# Designing a minibinder against a DUF4097 domain-containing protein

Our target was a DUF4097 domain-containing protein from Promicromonosporaceae.

Target sequence: MSTDSWTVTGPQTLELDGVTSVDAHVVDGRLDIVAHDDPAVRVEVHSVEGRSLEVRLVDGRLVIEHESGLSGWGSFVKRFVDFGGKARADIHVAVPAGTTVRLGTVRGEGLLAGTTAGASVSTVTGSLLVSRTAGELRINTVSGEVAVRGHAGDVTSNTVSADVVVSGSADVVTSTSVSGGVTFDLATQPRQVRINTVSGDALLRVPDDRAVEASVQSASGRVTVGGLQVTGGGAARVSGAGRAGTRGVTQLRVTGVSGDVTVIGSVPDDAPDPAAAAEDVTAPLGEV

Starting binder: DRLDLLREILDNFAENFLRSSEGFPFAQDLRYHFEGDTLVIVVIVYDGDHPVRYYVYLDRDEFR

Modelled complex:
């Protein structure tokens, strides 16, 4: 068992070996976790205001967080003096790409970029950007916005009132929202998408929206797949026969109250079937 | 019944949110209750040992 600990009260740089995972959290300020080609983890603390940071390395797990104020005499004194709730830090962490990451903020901004071994990103009211990542990704937010670009791997997203936008490729997507809007722009046909929403709207873009089997349980939300409305309480299949390059059928399950779910395609229909030309009048009002 | 469906979804959401946020270092609880037709969601985050409450209100129109 190996444990090291640092208390950081201002600008400081640490270089750490043997790190396999990073669990980093700020209340306010900025937290960047970015992949680099060095096997060592580099922690660059640019500023600390209010509560100090504690950096701990325990059996390859690097933890970066504000001092909790729950231990020792110093914590007791700080509680009576009252920092005014201030805890702010500006931190840049460079990690090997194979590092597993947990990144969290309350009000702060966060960036996760270039890691490939999976991550969890969470915020209450901050904003998070995730860029060019791989592995299993978990997103948790209350009212902070989250944008994901270029992710490859399964995604689980939970939001209360914040918008979440994800682009990339995934095989399994699970999205749960109360009122926040979610967008999934997927470059490959997912195998499974599950959307749970109270009132938040969801947009799902897949290569072939004709290769979607939808099961919908919604009290009043409108679910549309490829321009065709799926009525509540029923299952609907939208099947695209004969499309080259389509890699199977997406199983879509929607559970909701009033949130709308829209599924659109990105694969162009360049050579319509002559018989399908007679069918282009089948939903003239629904195409508005 | 629509209210029963809403409660089922919210109960599943709260359970999934807490399970999904295991290790979220400063979100300790998510609760909800109704004030008339308004859904009130309370997220309790500990800043040290002081709880801070964040309120989200969803009016009846947001369920339509």
């Amino acid at each position: 068992m190996s444990t090291d600990s640092w208390t950081v009260t201002g600008p400081q740089t640490l270089e750490l070996d043997g790190v396999t995972s990073v669990d980093a959290h700020v209340v306010d300020g900025r937290l960047d976790i970015v992949a680099h080609d060095d096997p060592a983890v580099r922690v660059e603390v640019h500023s600390v205001e209010g509560r100090s940071l504690e950096v701990r390395l325990v059996d390859g797990r690097l933890v970066i967080e504000h001092e909790s104020g729950l231990s020792g005499w110093g914590s007791f004194v700080k509680r009576f003096v009252d920092f005014g709730g201030k805890a702010r830090a500006d931190i840049h962490v460079a990690v090997p790409a194979g590092t597993t990451v947990r990144l969290g903020t309350v009000r702060g901004e966060g960036l996760l970029a270039g890691t490939t071994a999976g991550a969890s990103v969470s915020t209450v009211t901050g904003s998070l950007l995730v860029s060019r990542t791989a592995g299993e990704l978990r997103i948790n937010t209350v009212s902070g916005e989250v944008a994901v670009r270029g992710h490859a791997g399964d995604v689980t997203s939970n939001t209360v009132s914040a918008d979440v936008v994800v682009s990339g490729s995934a095989d399994v997507v699970t999205s749960t929202s109360v009122s926040g809007g979610v967008t999934f722009d997927l470059a490959t046909q997912p195998r499974q998408v599950r959307i749970n929403t109270v009132s938040g709207d969801a947009l799902l873009r897949v290569p072939d929206d004709r290769a979607v089997e939808a099961s919908v349980q919604s009290a009043s939300g409108r679910v549309t797949v490829g321009g065709l409305q799926v009525t509540g309480g029923g299952a609907a299949r939208v099947s695209g026969a004969g499309r080259a390059g389509t890699r199977g059928v997406t199983q879509l399950r929607v559970t909701g109250v009033s949130g709308d779910v829209t599924v659109i395609g990105s694969v162009p229909d360049d050579a319509p079937d002559p018989a399908a030309a007679a069918e282009d009048v089948t939903a003239p009002l629904g195409e508005v | 019944d629509r209210l029963d469906l809403l409660r089922e979804i919210l109960d599943n959401f709260a359970e999934n949110f807490l399970r999904s946020s295991e290790g979220f270092p400063f979100a300790q609880d998510l609760r909800y209750h109704f004030e008339g037709d308004t859904l009130v969601i309370v997220v309790i985050v500990y800043d040290g040992d002081h709880p801070v409450r964040y309120y989200v209100y969803l009016d009846r129109d947001e369920f339509r």

The structures and binding effects that follow were all predicted by a model, and none was measured in an experiment.

## The helix and its neighboring loops

We began with I9Q and G23P, a pair predicted to be harmless. On the binder's helix, I9 had packed against target T255 and G256, and glutamine kept only T255. Nearby, binder L6 lost target V257. In the loop after the helix, G23 had only grazed target R102, and proline made no lasting contact. The starting design remained the running best.

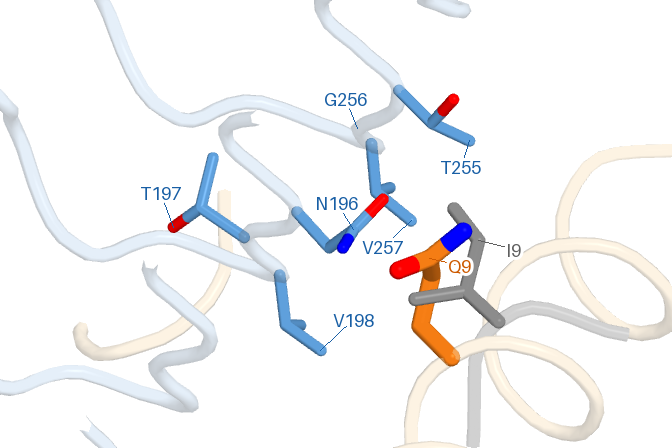
I9Q near target T255 and G256, with the old side chain in gray, the new one in orange and target residues in blue. These views use one predicted model apiece and draw its polar contacts as dashes; a bond that most other predictions lack is treated as absent in the text.

S20D with F26W also left the score about level. At the end of the helix, S20 had hydrogen-bonded through backbone to target R138 and N140, while aspartate bonded to N158 instead. In the loop, binder F26 had lain across target H25, G104, T105 and V106. Tryptophan kept just H25 and V106, but still offered a flat ring, which may be why it was tolerated. We kept neither mutation.

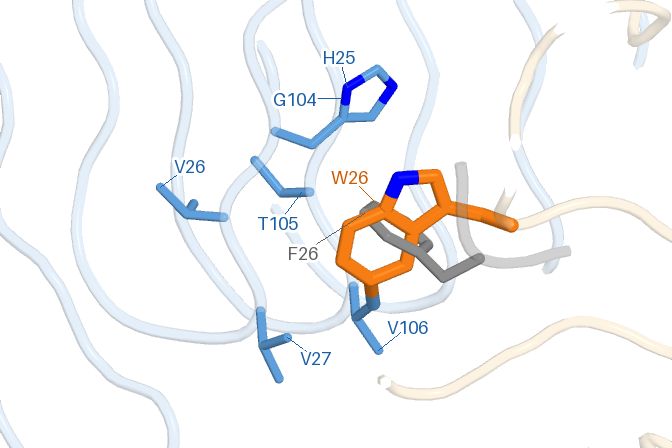
F26W beside target H25, G104, T105 and V106.

The calculation was similarly indifferent to V56K with F63L. Lysine, on the binder's third strand, preserved the valine's packing on target V160 and reached S161; its long hydrocarbon stem can stand in for a nonpolar side chain. In the binder's tail, leucine gave up the phenylalanine's contact with target V198 and kept the backbone bond to S258, although binder E62 lost its own bond there. The running best stood.

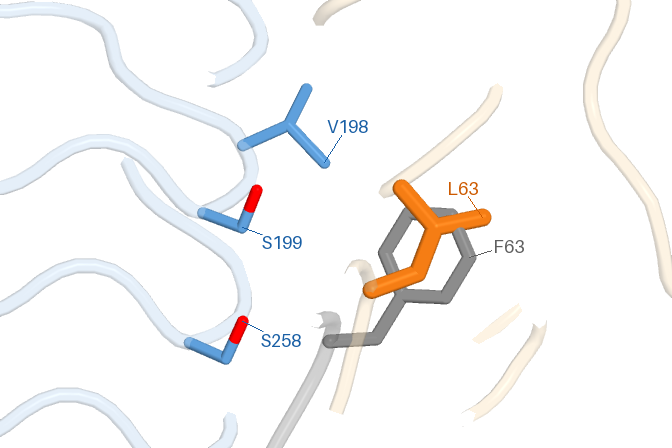
F63L near target V198, S199 and S258.

Then came E22Q with F63W, which the calculation favored. Glutamine removed a negative charge from the binder's loop while retaining the backbone bond to target R102. Tryptophan only brushed target V198, S199, V257 and S258, where phenylalanine had packed and made a backbone bond. Elsewhere, binder F17 gained target V142 and binder V56 gained S161. The contacts at the mutated sites did not explain the gain, but this mutant became the running best, and both mutations went forward.

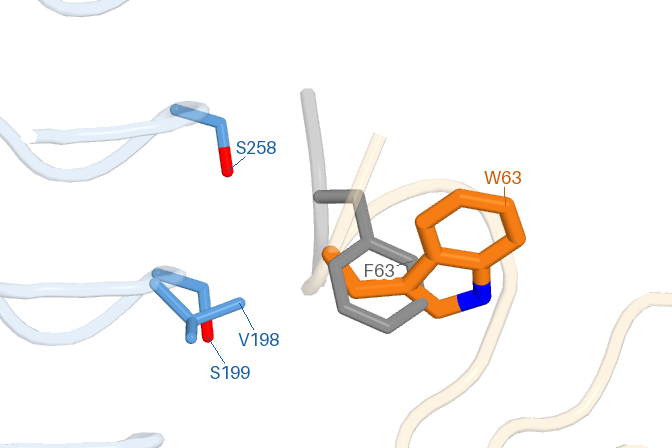
F63W beside target V198, S199 and S258.

Adding Q22K and Y57R was predicted to be harmless. Lysine made the same backbone bond to target R102 that glutamate and glutamine had, as we might expect of a bond that does not use the binder's side chain. Position 57, on the third strand, had no persistent target contact as either tyrosine or arginine. We left both mutations behind.

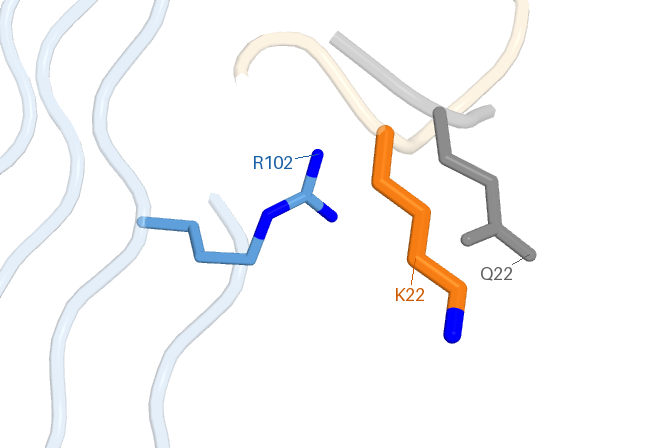
Q22K next to target R102.

## The nonpolar contacts of helix and loop

F26Q with L30I was inferior to the running best by the score. Binder F26 had been resting on target G104, V106 and S122, and glutamine held none of them. On the first strand, L30 had lightly touched target V160, and isoleucine lost even that. The salt bridge from binder D47 to target R51 also disappeared, as did the two contacts gained with E22Q and F63W. Replacing a broad ring with a flexible polar chain was the likelier cause, though the pair could not be separated. We dropped both.

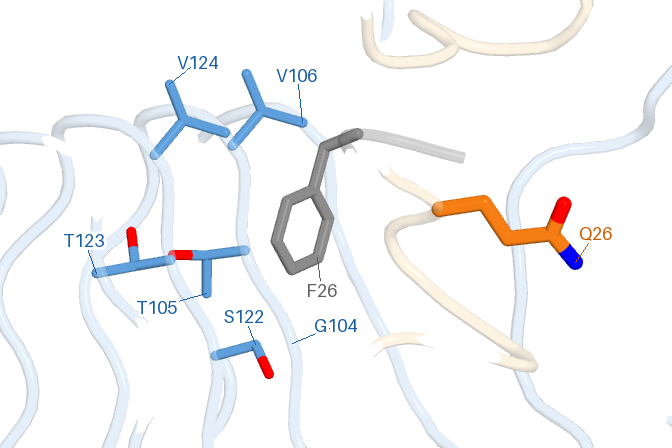
F26Q near target G104, V106 and S122.

L6W with I9K was predicted to be very harmful. In the running best, these helix residues shared target V198, with I9 also covering T197, T255 and G256. The mutant could not be placed on the target with confidence, so we had no new contacts to read. Tryptophan may have been too bulky, or lysine may have brought a charge where the neutral glutamine had been tolerated. Neither was kept.

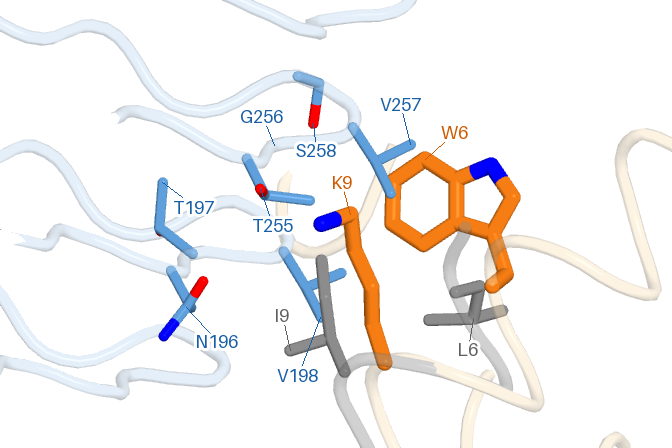
L6W and I9K, laid onto the earlier design's pose, near target V198, T255 and G256.

The calculation disfavored R2F with F24M. At the start of the helix, binder R2 had packed on target A219 and V257, and in the loop F24 had touched target G104. Again there was no reliable bound structure. Phenylalanine lacks arginine's charge and flexibility, but we could not tell which mutation was responsible, and the running best was unchanged.

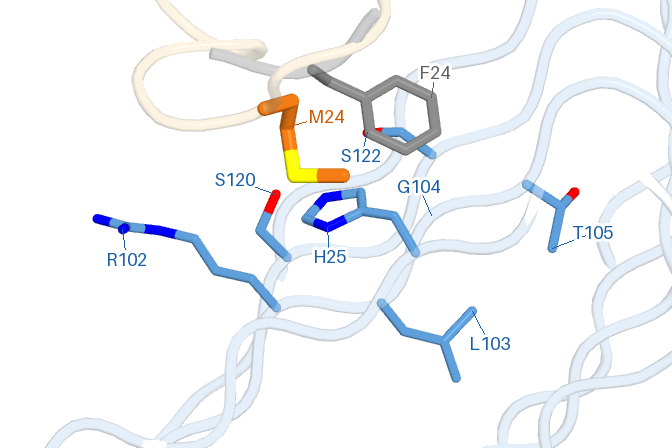
F24M near target H25, R102 and G104.

F17W with F24S was far superior by the score. On the helix, F17 had packed on target N140 and V142, and the larger tryptophan extended that to T141, N158 and V160. In the loop, serine exchanged the phenylalanine's contact with target G104 for a hydrogen bond to H25. Binder G23 gained a backbone bond to target R61 and binder P25 reached E65, while I9 and F26 shed some packing. Plausibly the larger ring covered more of the valine-rich surface while serine suited the loop's polar neighbors. Both entered the new running best.

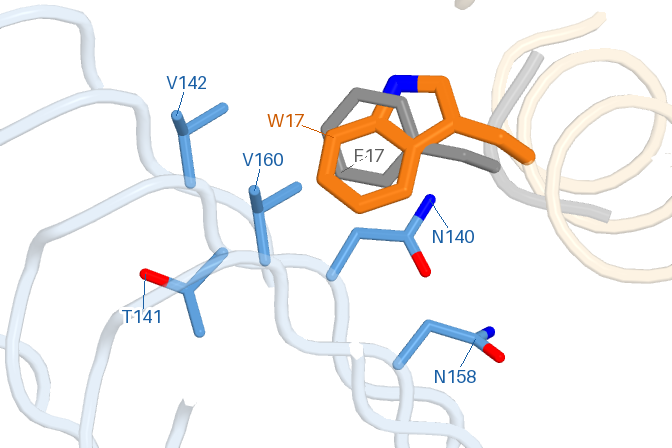
F17W against target N140, T141, V142, N158 and V160.

## The loop and the strands beside it

P25S with Y54F was predicted to be helpful. Binder P25 had packed on target H25 and E65. Serine, which has both a hydroxyl and the backbone NH that proline lacks, hydrogen-bonded to target D23 and H25, with a backbone bond to D23 as well. On the third strand, removing the tyrosine's hydroxyl preserved packing on target F83 and V124 and added V106, a nonpolar group well suited to phenylalanine.

Around them, binder F26 regained target G104 and S122, and binder S20 made a backbone bond to R102. Binder S24 lost its bond to H25, and binder L58 its contact with S179. We carried both mutations forward.

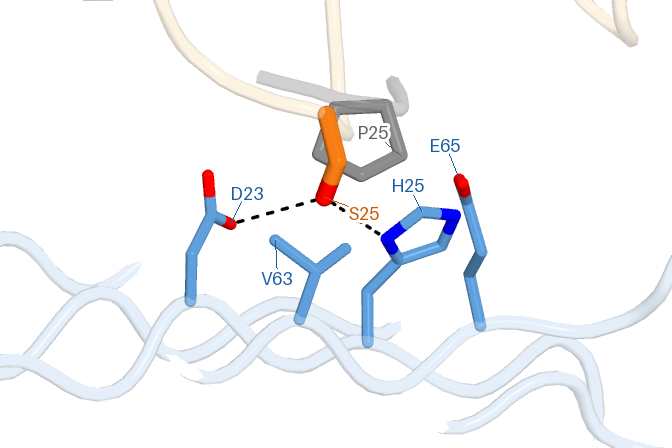
P25S beside target D23, H25 and E65.

S21H with F26W made no real difference to the score. At the end of the helix, S21 had just reached target R102, whereas histidine bonded to S122 and packed on N140. Tryptophan kept the phenylalanine's contacts except S122. Meanwhile, binder Q28 lost its bond to target S122, S25 its bond to H25, and W17 its packing on V160. Gains and losses may have canceled, and we stayed with the running best.

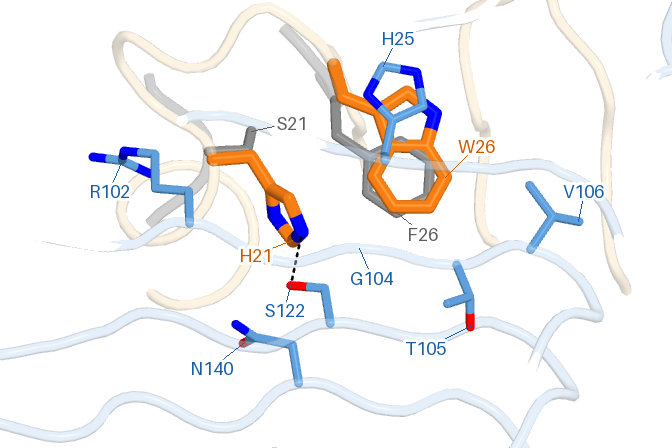
S21H and F26W among target H25, V106, S122 and N140.

W17F with S25P, restoring two starting residues, was strongly disfavored by the calculation. The smaller ring retreated to target N140 and V142. Proline returned to packing on target H25 and E65, without serine's hydrogen bonds. Binder S24 recovered its bond to H25, and F26 shifted from target G104 and S122 toward V27 and F83. The result fitted the idea that broad helix packing and loop hydrogen bonds mattered, without telling us the share of each. We kept W17 and S25.

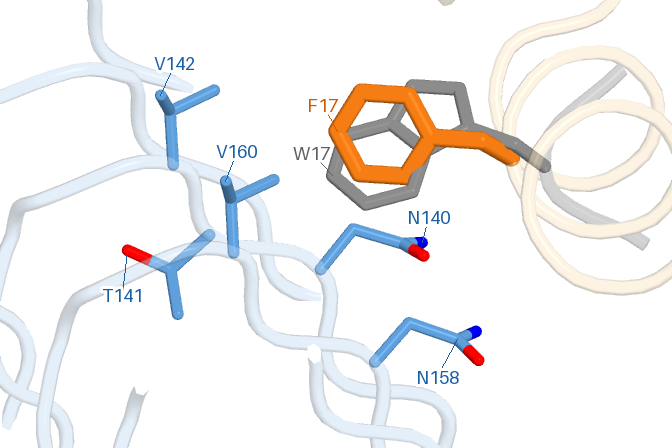
W17F near target N140, V142, N158 and V160.

S24D with F54V was predicted to be very harmful. Binder S24 had packed on target R102. Aspartate added a salt bridge to that arginine, but also sat close to the negative charge of target D23. Valine at binder position 54 reached only target V124, leaving F83 and V106. Binder S20 and Q22 lost their backbone bonds to R102 as the nearby hydrogen bonds rearranged. Charge repulsion, lost packing or both may have outweighed the salt bridge, and we discarded the pair.

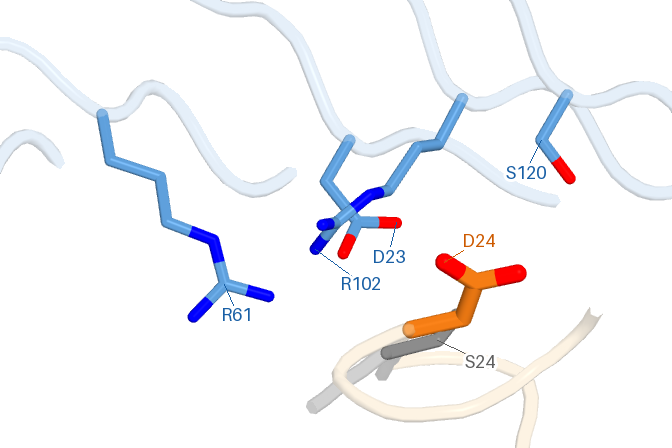
S24D near target D23, R61 and R102.

## The loop and the two ends of the binder

S25P with E62A proved inferior by the score. Proline packed against target D23 and H25 where serine had hydrogen-bonded. In the tail, alanine retained the glutamate's backbone bond to target S199. Binder F26 and Q28 lost target S122 and binder I41 lost V178, though binder H50 gained L70. Since both mutants that restored proline had fared badly, the missing loop bonds were the more likely explanation. The running best remained.

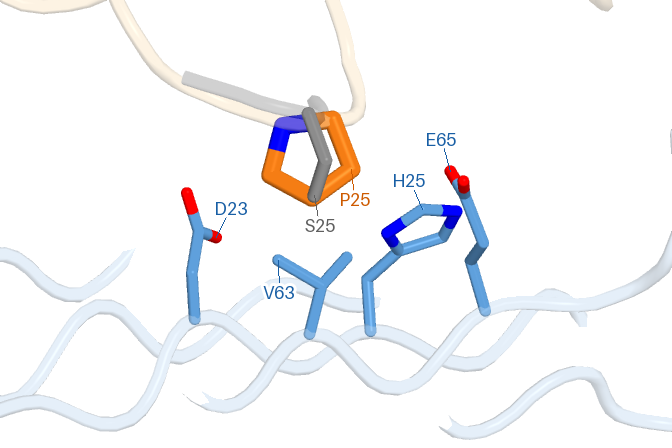
S25P beside target D23 and H25.

R2N with F26L was disfavored by the calculation too. Binder R2 had packed on target A219 and V257 and bonded to S220, while the shorter asparagine reached only A219. Leucine kept target H25 and G104 but left T105, V106 and S122. Binder L5 also lost target S218, and binder S20 and S24 lost R102. Taken with the glutamine and tryptophan mutants, this suggested that position 26 needed the breadth of an aromatic ring, although R2N could have contributed. We kept neither.

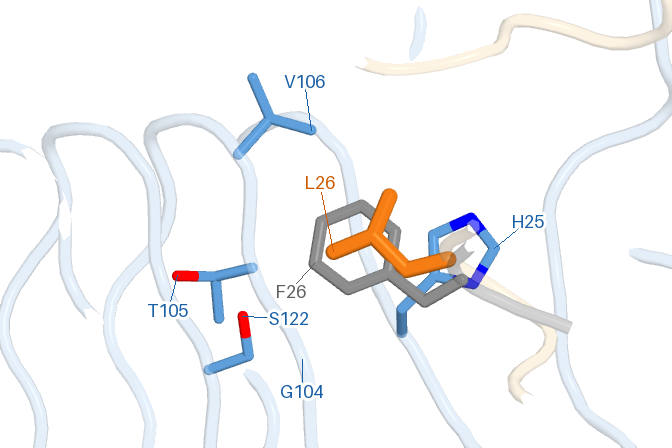
F26L near target H25, G104, T105, V106 and S122.

For P51Y with R64Y, the predicted effect was severely harmful. Binder P51, on the third strand, had no regular target contact, and the terminal R64 had made a backbone bond to target S258. The mutant yielded no trustworthy binding position. The old contacts did little to explain this, though proline might have helped shape the binder's own fold. Both mutations were dropped.

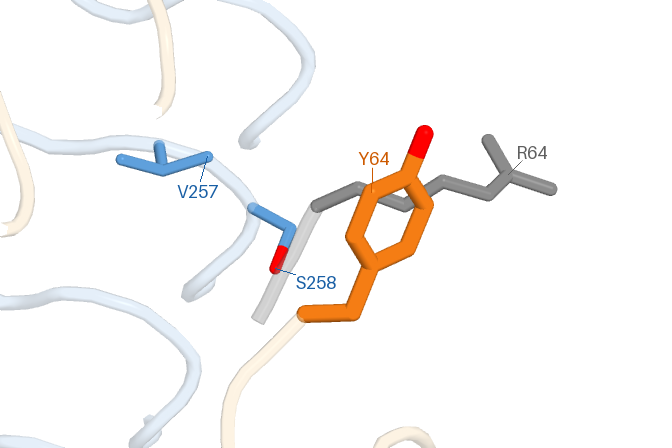
R64Y near target V257 and S258.

## The whole interface

Our best design overall was the one reached with P25S and Y54F, which also carried E22Q, F63W, F17W and F24S. It was far superior to the start by the score, with a confidently predicted interface.

Final binder: DRLDLLREILDNFAENWLRSSQGSSFAQDLRYHFEGDTLVIVVIVYDGDHPVRFYVYLDRDEWR

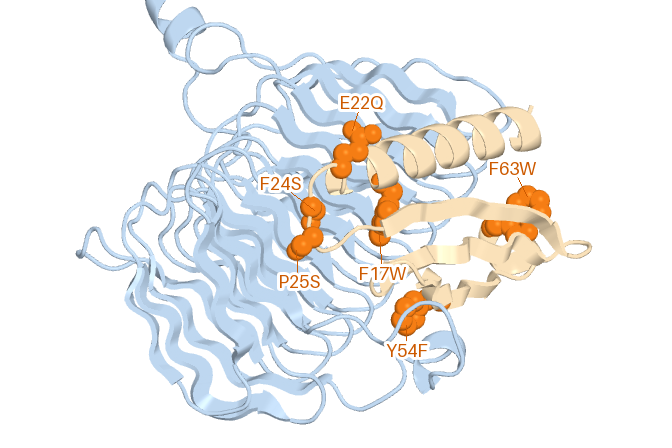
The whole final complex, with the target in pale blue, the binder in pale orange and side chains that differ from the start as orange spheres.

So what did this target want? The predictions favored nonpolar side chains along its exposed valines: binder L6 and I9 at target V198, F13 at V160 and V178, and a large ring, W17, spanning V142 and V160. They favored aromatics at binder position 26, across target H25 and V106, and at 54, against F83, V106 and V124. Near target D23, H25 and R102, they favored small, uncharged polar residues at binder positions 24 and 25. At the edges, the design retained the long R2 reaching target S220 and the D47 salt bridge to target R51.

They argued against shrinking those rings, restoring proline at 25, placing an acid near target D23, or combining bulk at 6 with charge at 9. Both mutants that replaced R2, and the one that replaced P51 and R64, were also disfavored. Because every mutation came with a partner, each single-position preference remained an inference from the predictions.